# Shaping a nanobody against Petrotoga mobilis acylphosphatase

The target was the acylphosphatase of Petrotoga mobilis, a small enzyme that hydrolyzes acyl phosphates. The site spanned a helix face, neighboring loops and nearby strand residues.

Target sequence: MVCKRWILYGRVQGVGLRHFLRVHGVRLQLEGYVRNLPDGSVEVVAQGEKEKVLKLKTIILQGNGFSRLEDVQEEDFPIGNYGSFHIEY

Starting nanobody: QVQLQESGGGLVQAGGSLRLSCAASGSTSSIYTTGWYRQAPGKEREFVAGIHWNGITFYADSVKGRFTISRDNDTVYLQMNSLKPEDTAVYYCAAVVLGRSLSERGQYYWGQGTQVTVSS

A model of the two together, with the target as the first chain:
Amino acid sequence: MVCKRWILYGRVQGVGLRHFLRVHGVRLQLEGYVRNLPDGSVEVVAQGEKEKVLKLKTIILQGNGFSRLEDVQEEDFPIGNYGSFHIEY
Amino acid sequence: QVQLQESGGGLVQAGGSLRLSCAASGSTSSIYTTGWYRQAPGKEREFVAGIHWNGITFYADSVKGRFTISRDNDTVYLQMNSLKPEDTAVYYCAAVVLGRSLSERGQYYWGQGTQVTVSS
């Protein structure tokens, strides 16, 4: 079990990215969340099996087609009780 | 390589419904995502809804619960229910074919647009 945090920069808000990632996170049976940050970036926290977390990372890097990812910050994040993958407001 | 043709726009009273269609032709098997944008007079073009090649749909917050995007073969539909005057805009179909990596240079294709007018 691993937990990762990503901060996504670029055209990442207002393009349906949070909804796209929520569907994938749930399908991958991950815990965590995705939310918009005030600076225009998107935060993603995902916890689960290493292979599933790596799969979500691949999906993040590809985007939903309408997003444009310009930079990504990744860090290990504490194991915790995040609940099913969801959009956090 | 990809051509998009919208249809279904028109005039409707607030609370009403319309269904937009976007027919894709050309190299349609290479499309990663198809969706809808809209542009009201004097405003920037904004995202409305998208459907991914694997069938996942996603929406702008302003239309979630009222609009539904779907696909049948090479035609993408936008069902618009509970329409409001603020939904008045030219609606554009858009399709994206991904670039090499990180989606840096995805190719966008656009339709000509279809006018939706919602009267109060």

All structures and binding effects here came from computation, and none was measured in a laboratory. Positions are numbered sequentially along each chain, without an antibody numbering scheme.

In the starting model, the nanobody surrounded target F66, which sits in a loop running from G63. Its CDR2 lay against the target helix carrying H19, F20, V23 and H24. A script made each design from the best one so far, called the baseline.

## The edges of the interface

The first design combined Y32->R in CDR1 with L98->F and Y108->F in CDR3. Y32 had hydrogen-bonded to the target's G63 backbone and rested on N64 and G65, while L98 grazed Q62. Y108 had leaned on target F66 and hydrogen-bonded to R11 and the G65 and F66 backbone. The set outperformed the starting nanobody in predicted binding and became the baseline.

R32 bonded to the backbone of both Q62 and G63, F98 made no lasting contact, and F108 kept only its packing on F66. Binder H52 gained target N64, while A94 lost F66. Arginine suits exposed backbone carbonyls, but no single replacement could be credited.

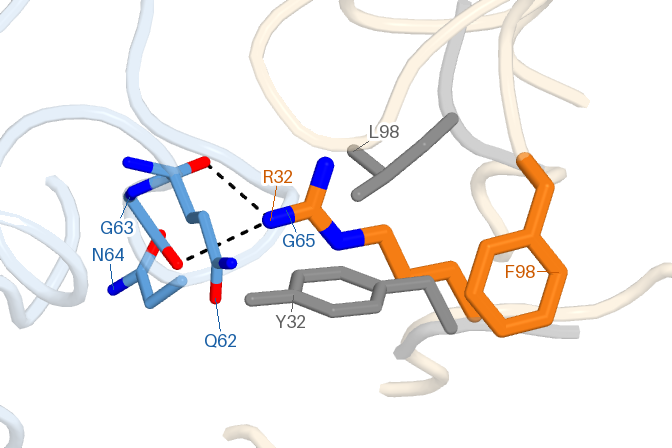
Y32->R and L98->F near target Q62, G63, N64 and G65, with old side chains gray, new ones orange and target residues blue. Each close-up shows one of several predicted models, with close polar atoms joined by dashes; a bond that most other predictions lack is treated as absent in the text.

I56->W changed a CDR2 residue lying against target F20, V23, H24 and R27. With it, the nanobody was predicted to bind far less tightly, and the baseline stayed. No reliable pose emerged, perhaps because tryptophan was too bulky for that patch of helix.

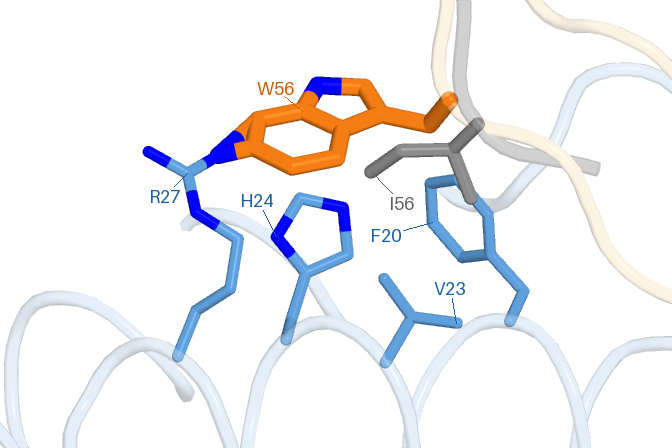
I56->W beside target F20, V23, H24 and R27.

R105->E reversed a charge in CDR3, where the arginine had touched target G65 and R68 and hydrogen-bonded to the F66 backbone. Swapped into the baseline, it boosted predicted binding and was kept. E105 formed salt bridges with target R11 and R68, and binder A94 regained F66. Trading repulsion for attraction beside these arginines probably explained the gain.

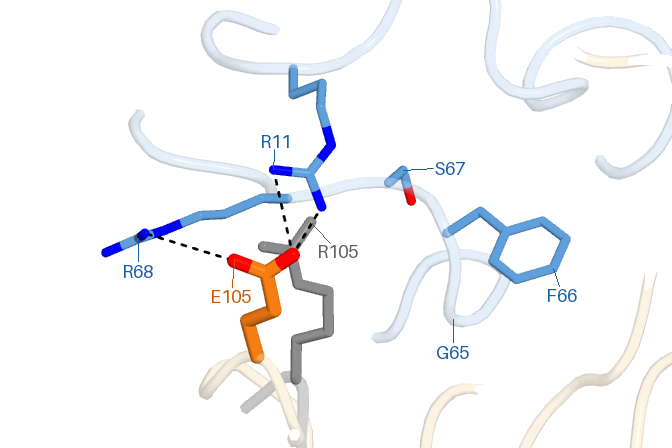
R105->E with target R11, G65, F66, S67 and R68.

## CDR2 between the helix and the loop

F58->K replaced a CDR2 ring nestled among target G16, H19, F20, N64 and F66. When it was introduced, predicted binding declined sharply, so it was dropped. The model found no convincing complex. Lysine presumably lost the ring's broad packing and put a charge in largely nonpolar surroundings.

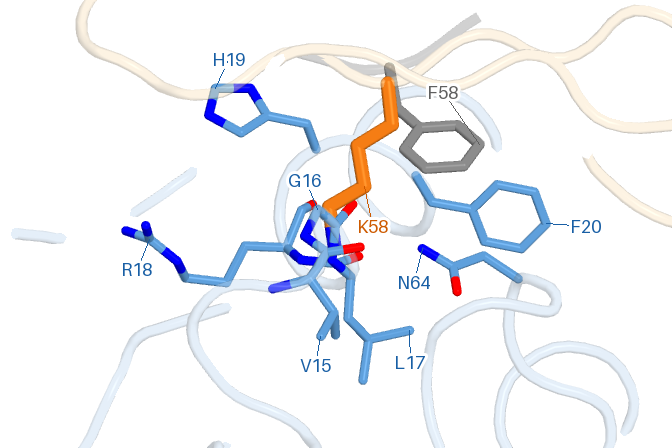
F58->K, overlaid on the earlier pose, with target V15 through F20 and N64.

G50->F added a ring where a CDR2 glycine had only brushed target F66. According to the model, it likely diminished binding greatly, and it was discarded. The nanobody had no dependable placement, suggesting that the ring took space F66 needed.

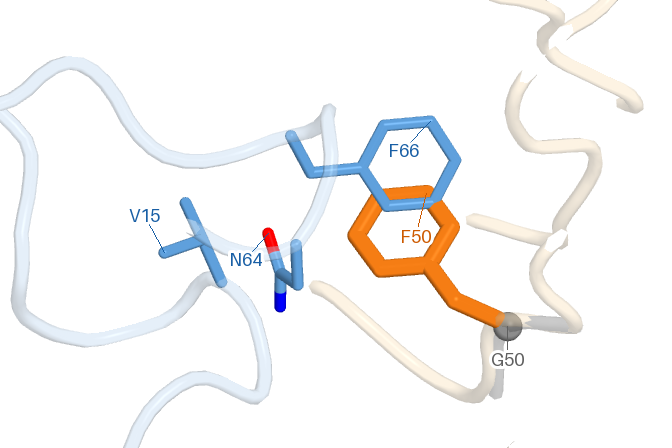
G50->F, overlaid on the earlier pose, with target V15, N64 and F66.

Next came H52->T and Y59->N in CDR2, with L102->F in CDR3. H52 had rested on target F20 and N64, Y59 had made a backbone hydrogen bond to H19, and L102 had touched Q62. Together they improved predicted binding, and all were carried forward.

T52 only skimmed its old partners, N59 kept the backbone bond, and F102 stayed on Q62, while binder I56 lost target R27. These contacts did not explain the gain.

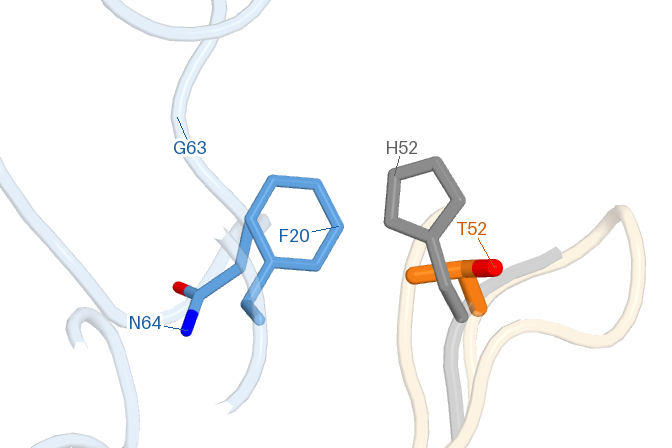
H52->T near target F20, G63 and N64.

## The walls around target F66

One design joined T33->R in CDR1 with A94->V and V96->R in CDR3. All the old residues had touched target F66; T33 also hydrogen-bonded to the N64 backbone, and V96 contacted G65. The set fell far below the baseline in predicted binding and was left behind. No clear pose formed. Long, charged arginines may have crowded F66, though this design could not separate the replacements.

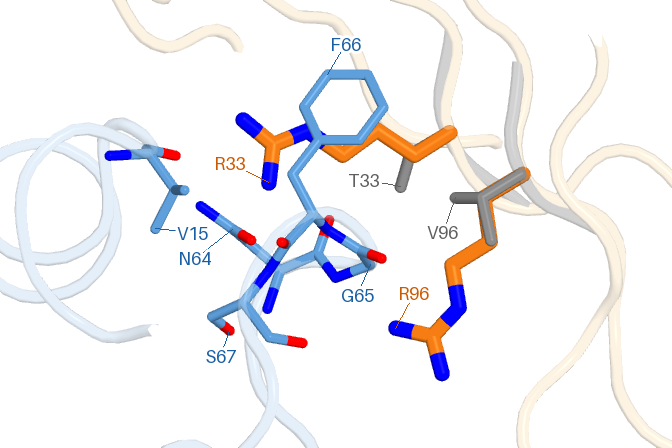
V96->R and T33->R, overlaid on the earlier pose, with target V15, N64, G65, F66 and S67.

Another combined F58->E, N59->E and F102->L. F58 had bridged the target's helix and F66, N59 had bonded through its backbone to H19, and F102 had rested on Q62. With these, the nanobody appeared in the model to bind much less tightly, and the baseline stood. Its position became uncertain. Losing F58 was a plausible cause, given the lysine result, but was not isolated here.

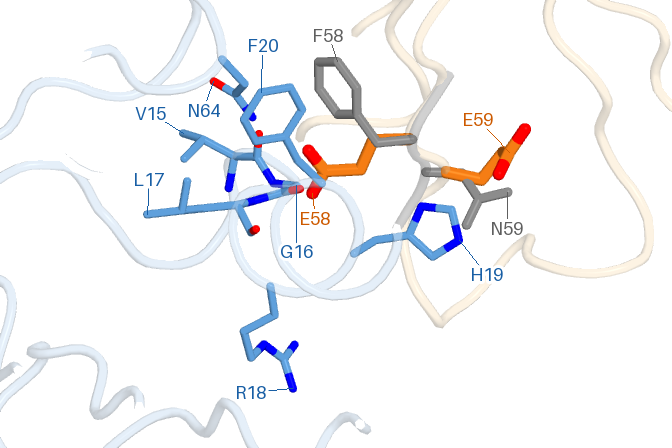
F58->E and N59->E, overlaid on the earlier pose, with target V15 through F20 and N64.

## CDR1 against the target loop

T34->N altered a CDR1 residue in only glancing contact with target F66. Placed in the baseline, it left predicted binding about the same and was not adopted. Asparagine was equally peripheral, so this modest polar exchange probably had little to gain or lose.

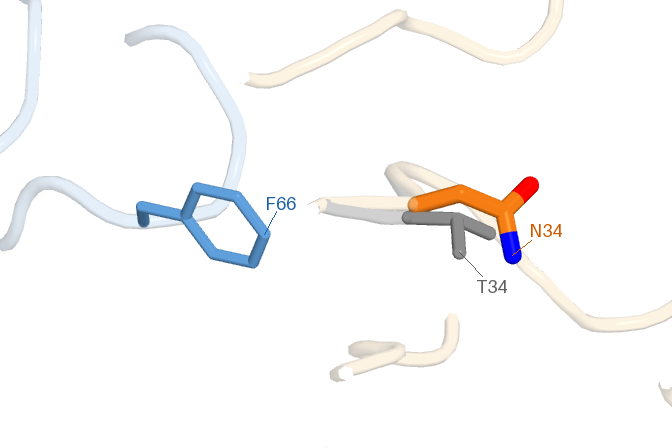
T34->N near target F66.

T33->Y replaced the threonine that bonded to the target's N64 backbone and lay against F66. On its introduction, predicted binding dropped steeply, and threonine stayed. No trustworthy complex appeared. Tyrosine has a hydroxyl too, but its ring was probably too large to fit here.

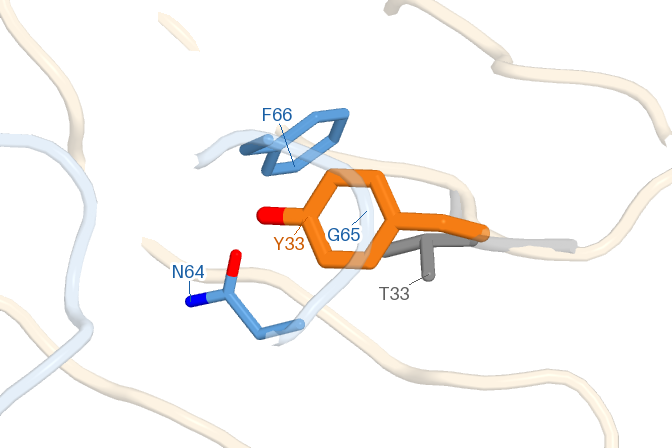
T33->Y, overlaid on the earlier pose, with target N64, G65 and F66.

T33->M put a flexible, nonpolar side chain at the same contact with target N64 and F66. The model indicated that it likely reduced binding severely, so it too was dropped. Again the pose was unresolved. With arginine and tyrosine, this suggested that the position needed threonine's compact shape, and possibly its hydroxyl.

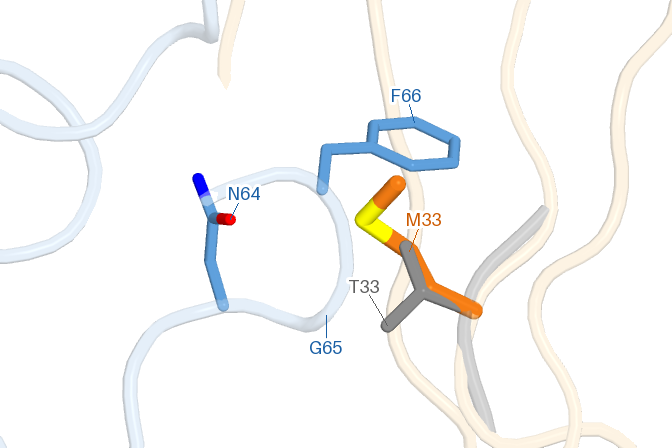
T33->M, overlaid on the earlier pose, with target N64, G65 and F66.

## The hydrophobic center and its rim

R32->E, F58->I and F108->L came together. R32 had bonded to the target's Q62 and G63 backbone, F58 had spanned the helix and loop, and F108 had leaned on F66. The combination greatly weakened predicted binding and was set aside. It gave no credible pose. Glutamate cannot donate arginine's hydrogen bonds, and both aromatic rings were gone, so any of these losses could have mattered.

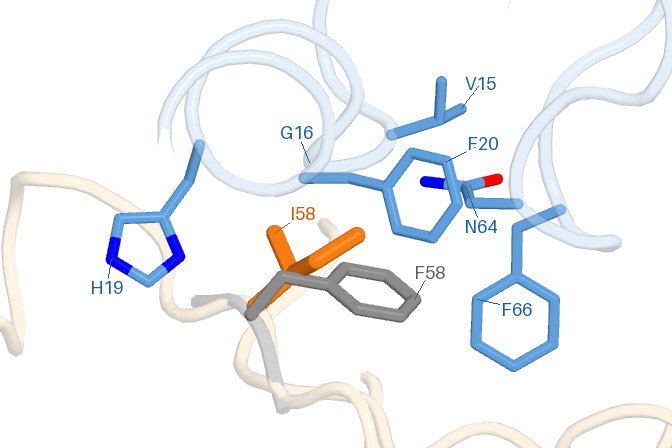
F58->I, overlaid on the earlier pose, with target V15, G16, H19, F20, N64 and F66.

A94->V, now alone, enlarged a CDR3 residue touching target F66. It outperformed the baseline in predicted binding and was kept. Valine touched the same ring, and its extra methyl groups probably filled the space more snugly. This pointed to the arginines as the likelier problem in the earlier design containing it.

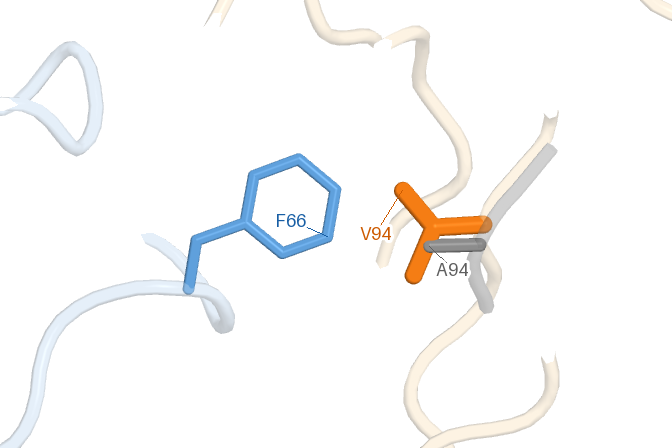
A94->V beside target F66.

The following design carried I56->A, V96->F and F102->Q. I56 had covered target F20, V23 and H24, V96 had touched G65 and F66, and F102 had met Q62. With this set, the nanobody was expected to bind far more weakly, and the baseline held. No stable placement was found. Lost helix packing or crowding beside F66 could each have contributed.

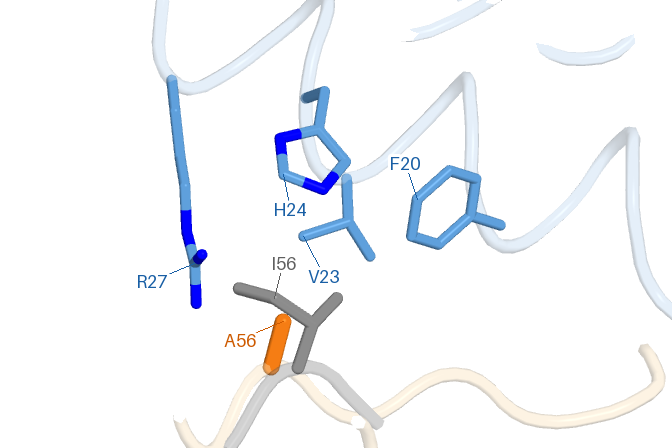
I56->A with target F20, V23, H24 and R27.

G35->S in CDR1 was combined with N59->R and F108->M. G35 had lightly touched target F66, N59 had made its backbone bond to H19, and F108 had pressed against F66. Swapped in, they badly impaired predicted binding and were not retained. The pose was unreliable and the cause unclear, though two replacements altered the surroundings of F66.

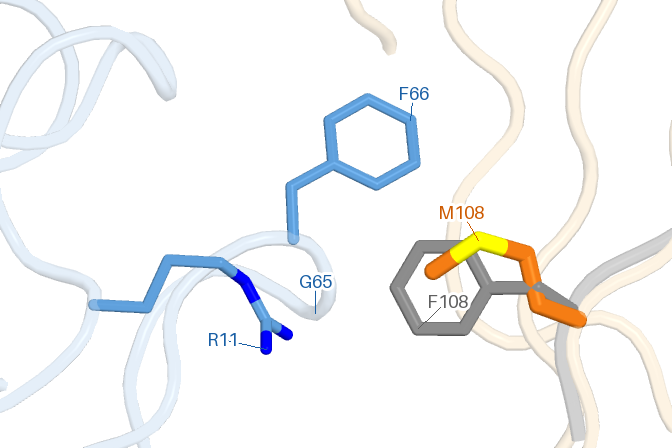
F108->M, overlaid on the earlier pose, with target R11, G65 and F66.

G35->I, I56->E and E105->Q formed another set. G35 had bordered target F66, I56 had lain on the helix, and E105 had paired with R11 and R68. When they were introduced, predicted binding fell heavily, leaving the baseline unchanged. The model could not settle on a complex. Added bulk near F66, a charge on the helix patch and lost salt bridges were all possible causes.

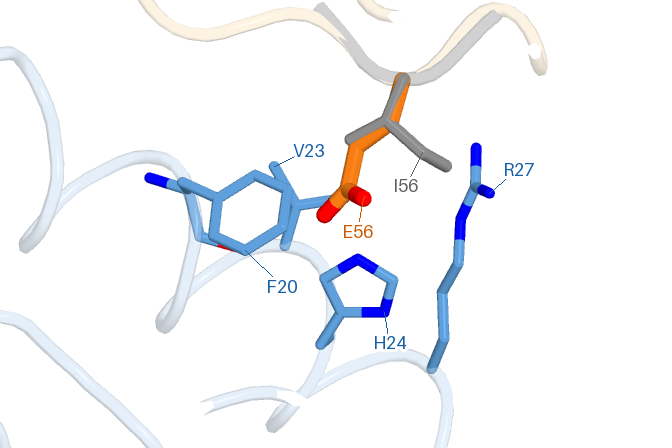
I56->E with target F20, V23, H24 and R27.

## What the target favored

The best design carried Y32->R, H52->T, Y59->N, A94->V, L98->F, L102->F, R105->E and Y108->F. It was predicted to bind far better than the start, with a confidently modelled interface.

Final nanobody: QVQLQESGGGLVQAGGSLRLSCAASGSTSSIRTTGWYRQAPGKEREFVAGITWNGITFNADSVKGRFTISRDNDTVYLQMNSLKPEDTAVYYCVAVVFGRSFSEEGQFYWGQGTQVTVSS

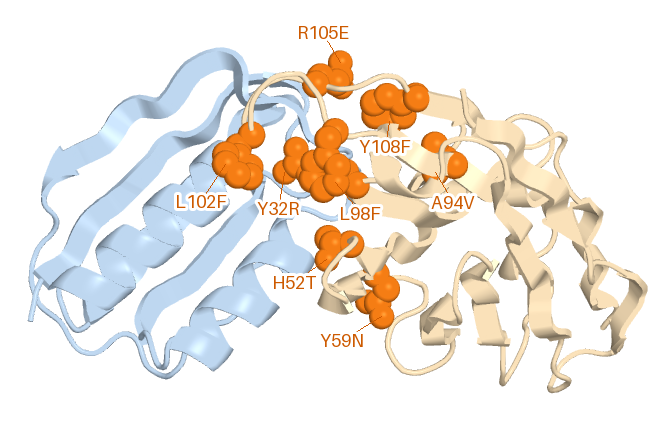
The final complex, with the target pale blue, the nanobody pale orange and side chains differing from the start as orange spheres.

Above all, the predictions favored a close-fitting, mostly hydrophobic pocket for target F66, built from binder T33, Y37, F47, F58, V94, V96 and F108. Position 94 benefited from valine, while 33 favored threonine and 50 favored glycine over a ring. Along the target helix, the preferred pairing was aromatic F58 with medium-sized, nonpolar I56.

At the rim, the predictions favored an acid at binder position 105, facing target R11 and R68. The best model also paired binder D61 with target R18 and used R32 to bond to the loop backbone, though neither was tested alone. The changes to avoid were large side chains at 33, 50 or 56, loss of the ring at 58, and a positive charge facing the target's R11 and R68.